The target is a DUF3806 domain-containing protein from Marinagarivorans, and the sequence shown may be just one domain of it.

Target sequence: MLKTILPLSALLLALYTTDSHADETNNDVTLSELSWIDKKYFEKQRQVVDNLGRENFGTRLRHNKMDIALLQRILDGQHVTIYEVDKHRAIGIAFGDIYVAEKGWQWREYKDKQGRSHGVCLPKTEHCVFPISMFTRRLRVTTEHDVERVYQKGLDLMSGVGPKLPYSVPEEPEKPQKDYGKKRTIIVPYL

Starting design, a 65-residue minibinder: TEEEREALYALFEELLFAGSDRQLERLLKKYPGIGKRQVEIAIREFRKDRKEEDRLFREIREKFR

The two are predicted to dock like this:
């Protein structure tokens, strides 16, 4: 029984063939605060994005929704190559910070049998967006990025899984009337 | 089919936000018409990305011991 097959096969077979009621009592998931070491790494990554903004545009990281425009400019100007994975992670952390500032979500360490991930989660829930590797993954499959649309998609995904919201009338940031035709901007690998 | 291709793109887009096995399971149920090979690819890539993030934070913690 291989370790990579064991965790994958057990979970995926339950998805396809076995009843799914056993998944509801999984106690191997831990959700905790960021360690002080992780917080230190996060702060270094925020400085990376602040440096990119200052060096290329004369702007600063603001740690709020205004950073959507900064991240957009960084990605549009190709100031980060597909090989600079550390900078992709820094962008992801800055992106995640926007949810914290605007919606009160919280950075959490998510640990299960597959390891640790770091997500921005709805308060008091296990429902999270995981932005640290998001931009590395996006840059593998598309060259066009609409950061406002990605941010809104993350909000929409969390509104569907959390406790029932009394309203789903968001603060409409700006009328994103341009849909950007994102249906074909993601190239599925290995087709 | 065009519908299968659109479902596959939607699955991969939503997986870009995901970082847990629970989310992976939910998304595979949400998009059930995708061929088995494409589902296996999606699972393999998701697992690979999770392992790389786990390795990063293990390495960060080792540096600060």

The site spans helices, strands and loops. The binder's first helix ends with F17 among target V129, M134, V150, K153, G154 and L157, while the neighbouring binder backbone hydrogen-bonds to target R137. Its third helix runs past target residues 112 to 118 and sets F57 against target Y41, F42 and I132. All structures and verdicts here are a prediction model's reading of the interface, and none is an experimental measurement. Each step alters the binder's parent sequence, meaning the best design so far.

Step 1 changes F to L at position 17 and K to E at position 48. By the model, the result is far less likely to bind. Leucine no longer reaches target V150 or G154, the binder moves, and binder L15 and A18 lose their backbone bonds to target R137. Position 48 makes no lasting contact either way, so the blame cannot be apportioned.

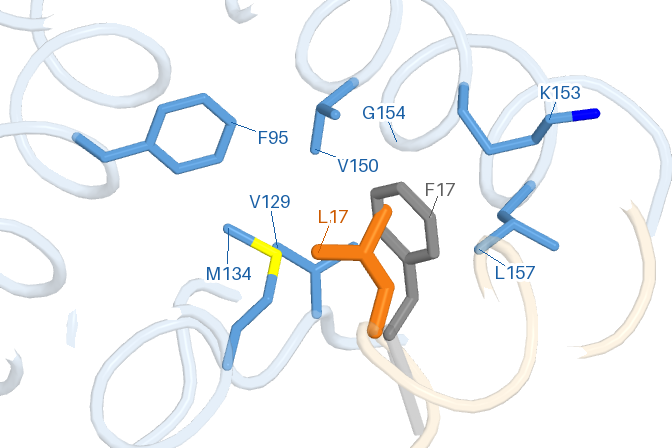
F to L at position 17 near target V129, M134 and L157, with the old side chain gray, the new one orange and target residues blue. The close-ups each come from a single predicted structure, whose polar contacts are dashed; the text goes by what most predictions agree on, which may be fewer bonds.

Step 2 pairs F to L at position 17 with D to G at position 49, and the design is about as likely to bind, by the model. Leucine's side chain meets only target P131 and M134, and glycine gives up the salt bridge to target R140. As the binder resettles, its Y9 gains a hydrogen bond to target R138 and its F12 finds target V141, which may compensate. The parent sequence stays.

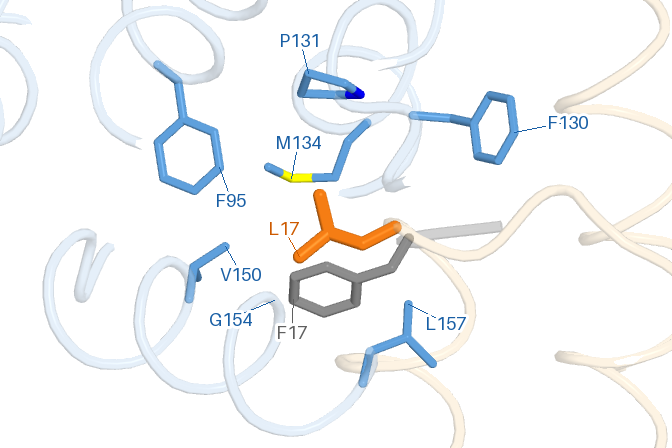
F to L at position 17 beside target F130, P131 and M134.

Step 3 makes P to S at position 32 and E to N at position 53. The model finds binding less likely. Position 32 stays off the interface. Binder E53 lies against target S117 and I132 and bonds to the backbone of target H118, whereas asparagine only bonds to target S133. The shorter reach is a plausible cause.

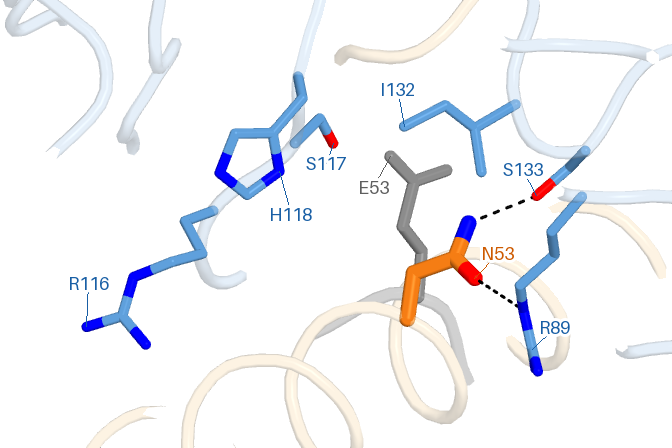
E to N at position 53 among target S117, H118, I132 and S133.

Step 4 combines F to L at position 17 with R to E at position 47, giving a design the model rates less likely to bind. Leucine again leaves target V150 and G154, and glutamate only grazes target Q114, where arginine rested. The binder shifts, and its A18 and G19 lose backbone hydrogen bonds. Either replacement could be responsible.

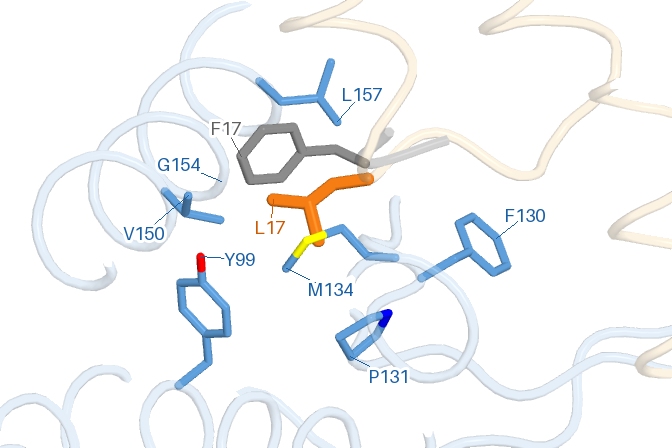
F to L at position 17 with target P131, M134, V150 and G154.

In step 5, Q to D at position 23 and D to N at position 49 leave the modelled likelihood of binding about level. Aspartate loses glutamine's bond to the backbone of target C128. Asparagine trades the salt bridge with target R140 for a hydrogen bond to target S133. As in step 2, that salt bridge appears dispensable. Neither replacement is kept.

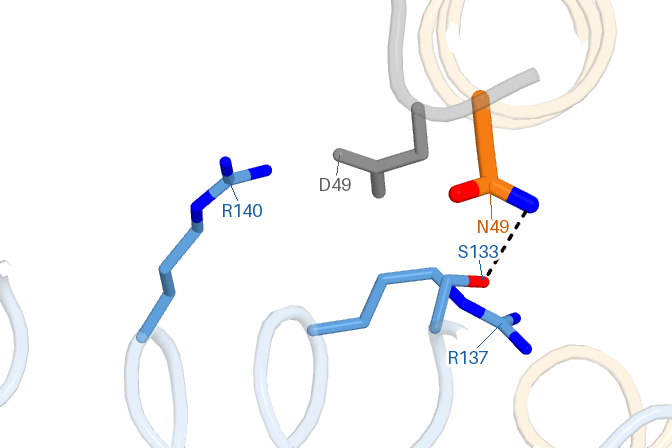
D to N at position 49 near target S133, R137 and R140.

Step 6 introduces G to T at position 19 and D to W at position 49. Binding becomes much less likely, by the model. Both new side chains lean on target F130, position 19 loses its backbone bond to target S117, and binder L15 and A18 let go of target R137. Added bulk may crowd the binder's loop, though neither replacement is tested alone.

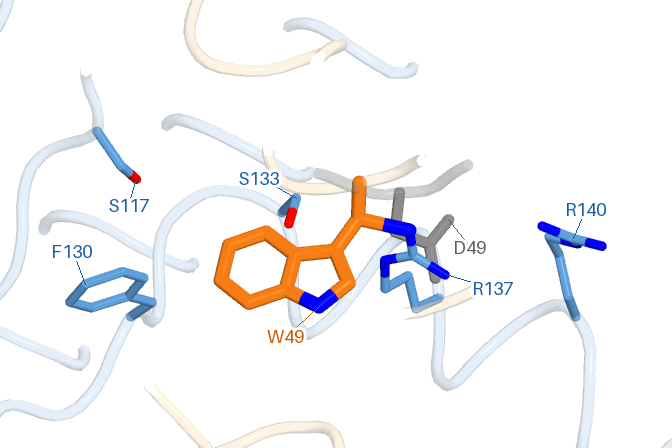
D to W at position 49 with target F130, R137 and R140.

Step 7 changes D to Y at position 49 and F to R at position 64. This design is more likely to bind, by the model, and becomes the parent sequence. Tyrosine lies along target R137 and hydrogen-bonds to target R140, a natural role for a flat ring with a hydroxyl tip. Arginine only brushes target I37, where phenylalanine touched both I37 and K40. The contacts point toward tyrosine, but the credit belongs to the pair.

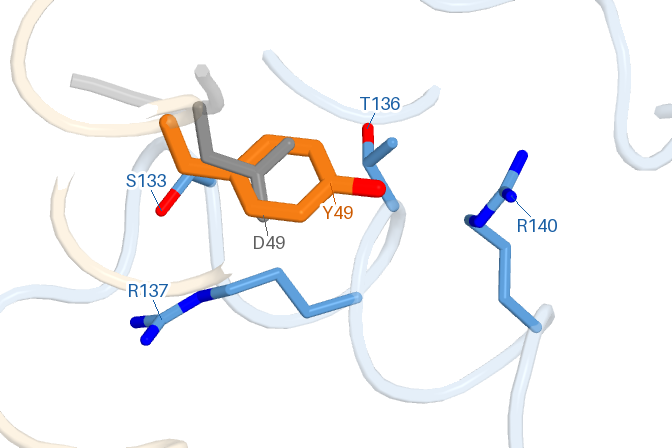
D to Y at position 49 beside target T136, R137 and R140.

Step 8 tries P to R at position 32 and F to Q at position 46, and the model judges the design less likely to bind. Position 32 still touches no target residue. Glutamine makes fuller contact with target R137 than phenylalanine does, yet the binder moves and its A18 loses the bond to that arginine. The old residues may help shape the binder itself.

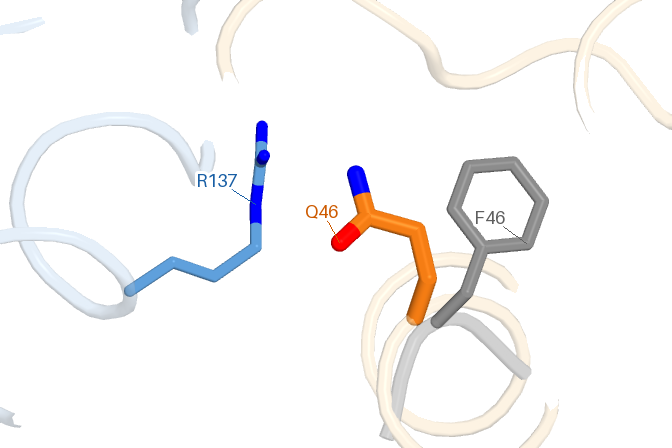
F to Q at position 46 next to target R137.

Step 9 brings E to Y at position 13 and R to L at position 65. The modelled chance of binding drops sharply. Binder E13 forms a salt bridge with target R138, while tyrosine merely skims target R149, K153 and Y190. Position 65 grazes target I37 in both forms, so the lost charge pairing is the likelier reason for the drop and the altered placement.

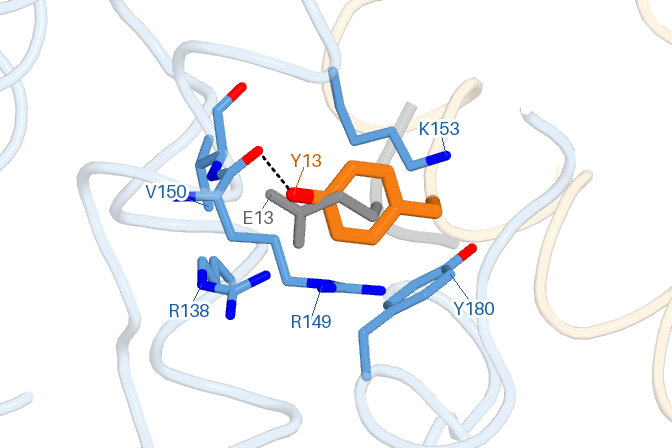
E to Y at position 13 near target R138, R149 and K153.

Step 10 makes F to Y at position 12 and D to N at position 54. By the model, binding is about as likely as before. Tyrosine picks up target V141, and asparagine keeps aspartate's contacts with target G115 and the R116 backbone, suggesting that position 54 needs no negative charge. The parent sequence is retained.

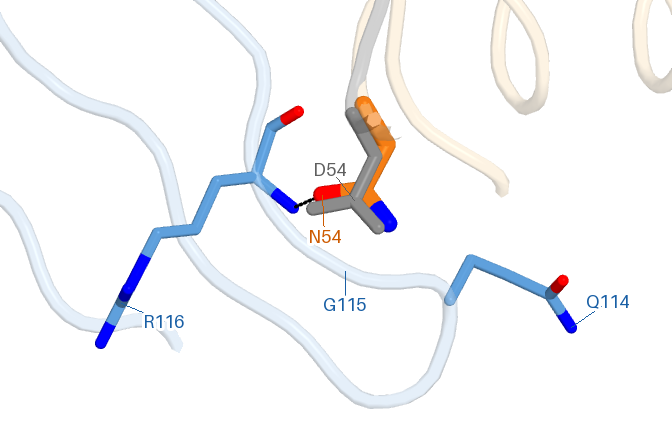
D to N at position 54 against target Q114, G115 and R116.

With step 11, E to A at position 14 and F to I at position 46, the design is far less likely to bind in the model. Alanine still touches target L157, and isoleucine grazes target R137 as phenylalanine does. Binder G19 loses its bond to target S117, but the contacts do not account for so large a decline.

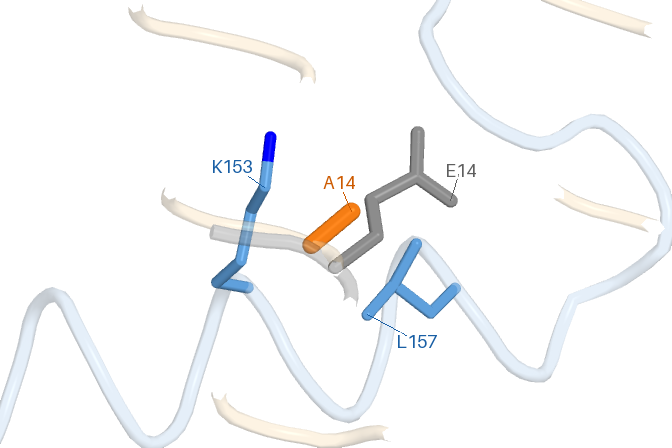
E to A at position 14 near target K153 and L157.

Step 12 changes L to P at position 15 and E to D at position 25. The model considers binding much less likely. Position 25 loses only a faint touch on target A22. Binder positions 15 and 16, however, lose their backbone bonds to target R137, and binder F17 loses its bond to target F130. Proline probably distorts the end of the helix that presents these groups.

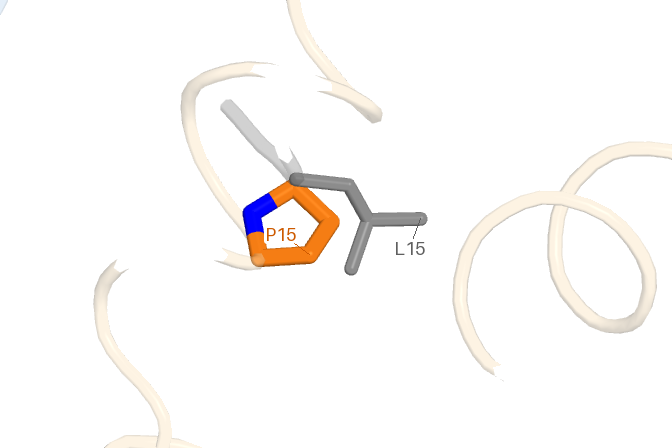
L to P at position 15, with no target residue near enough to draw.

Step 13 uses G to K at position 19 and E to S at position 25, and is far less likely to bind, by the model. Serine is off the interface. Lysine reaches target F130 and S133, but the binder is displaced and its A18 parts from target R137. Together with step 6, this suggests that the loop accommodates a side chain poorly here.

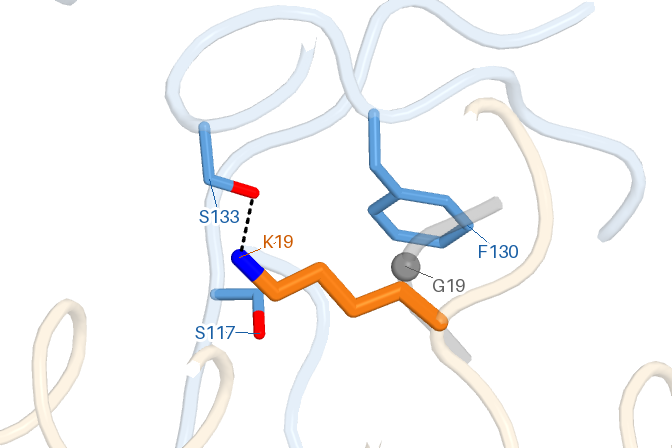
G to K at position 19 with target S117, F130 and S133.

Step 14 changes F to L at position 12 and D to K at position 54. The model rates this design more likely to bind, and it becomes the parent sequence. Position 12 has no persistent contact before or after. Lysine lies along target Q114 and G115, bonds to the G115 backbone, and forms a salt bridge with target D112 as binder R50 loses its own. In the adjusted placement, binder D21 no longer sits near the like-charged target D112. A long, positive side chain seems to suit this loop, though leucine may contribute indirectly.

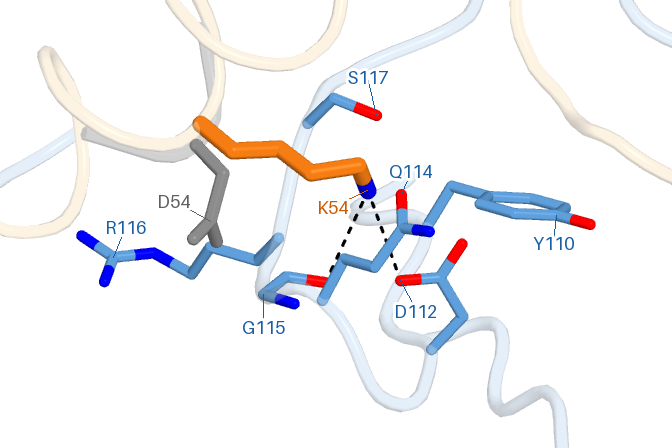
D to K at position 54 beside target D112, Q114 and G115.

Step 15 tests A to D at position 10 and R to H at position 61, with little change in the modelled likelihood of binding. Position 10 remains clear of the target. Histidine removes a close approach of positive charges at target R116 and hydrogen-bonds to target D38 and R116, but binder F57 loses contacts with those same residues. These effects may cancel, and the parent sequence stands.

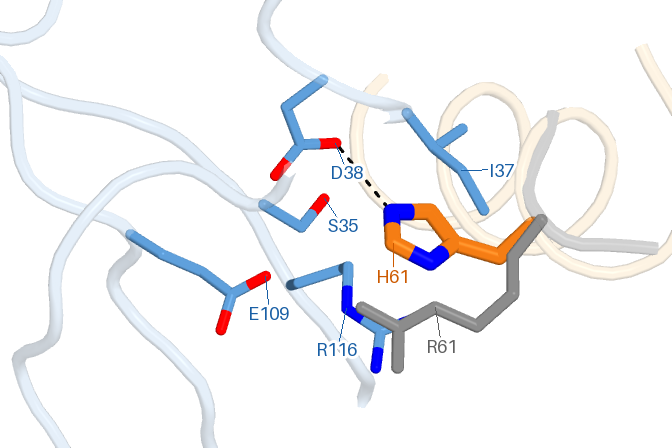
R to H at position 61 among target I37, D38 and R116.

Step 16 makes R to E at position 22 and E to N at position 53. By the model, the design is less likely to bind. The charge reversal removes a salt bridge to target E126. Asparagine keeps the bond to target S133 but leaves target S117 and I132, as in step 3. Both losses may matter.

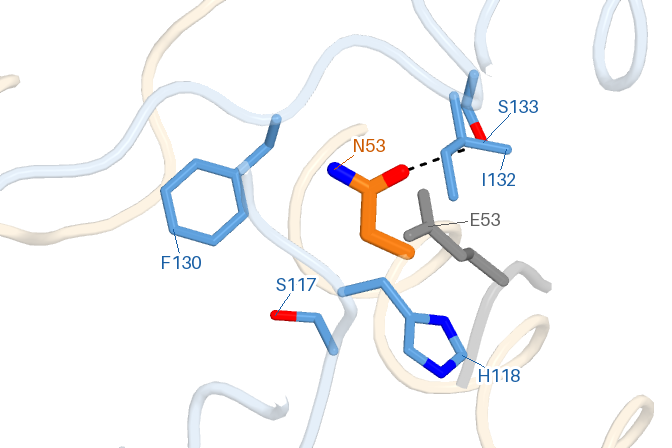
E to N at position 53 near target S117, I132 and S133.

Step 17 combines F to L at position 17 with Y to G at position 49, and the model finds it less likely to bind. Leucine misses target V150, K153, G154 and L157, while glycine abandons tyrosine's hold on target T136 and R140. Binder L15 and A18 also detach from target R137. The same two residues give a tie in step 2, but this parent sequence has the tyrosine and other changes.

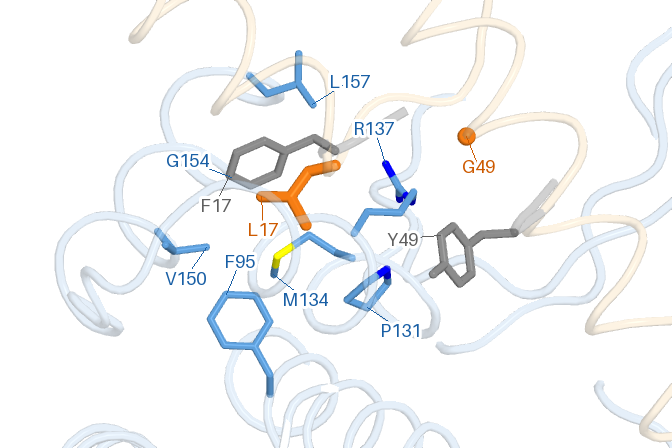
F to L at position 17 and Y to G at position 49, with target M134, R137, V150 and L157.

The best design is the one from step 14. It carries L12, Y49, K54 and R64, has a confidently predicted interface, and is more likely to bind than the start, by the model.

Final sequence: TEEEREALYALLEELLFAGSDRQLERLLKKYPGIGKRQVEIAIREFRKYRKEEKRLFREIREKRR

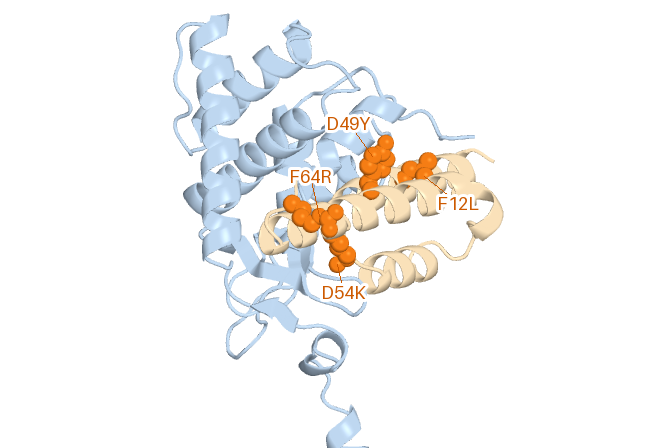
The final complex, with the target pale blue, the binder pale orange and side chains that differ from the start as orange spheres.

The predictions favor phenylalanine at binder position 17, reaching from target V129 and M134 to V150 and L157, since designs with leucine at best tie. They favor an undistorted backbone at binder positions 15 to 18, bonded to target R137 and F130, with glycine at 19. On the binder's third helix, they favor tyrosine at 49 against target R137 and R140, glutamate at 53 reaching target S117 and I132, and lysine at 54 facing target D112. Binder L56, F57 and I60 provide hydrophobic contact around target Y41, although no step varies them.

The designs predicted to fare worst include those with proline at binder position 15, threonine or lysine at 19, or tyrosine in place of glutamate at 13. Asparagine at 53, replacement of F46 and charge reversal at 22, 47 or 48 also look best avoided. Because every step changes two residues, each preference remains an inference.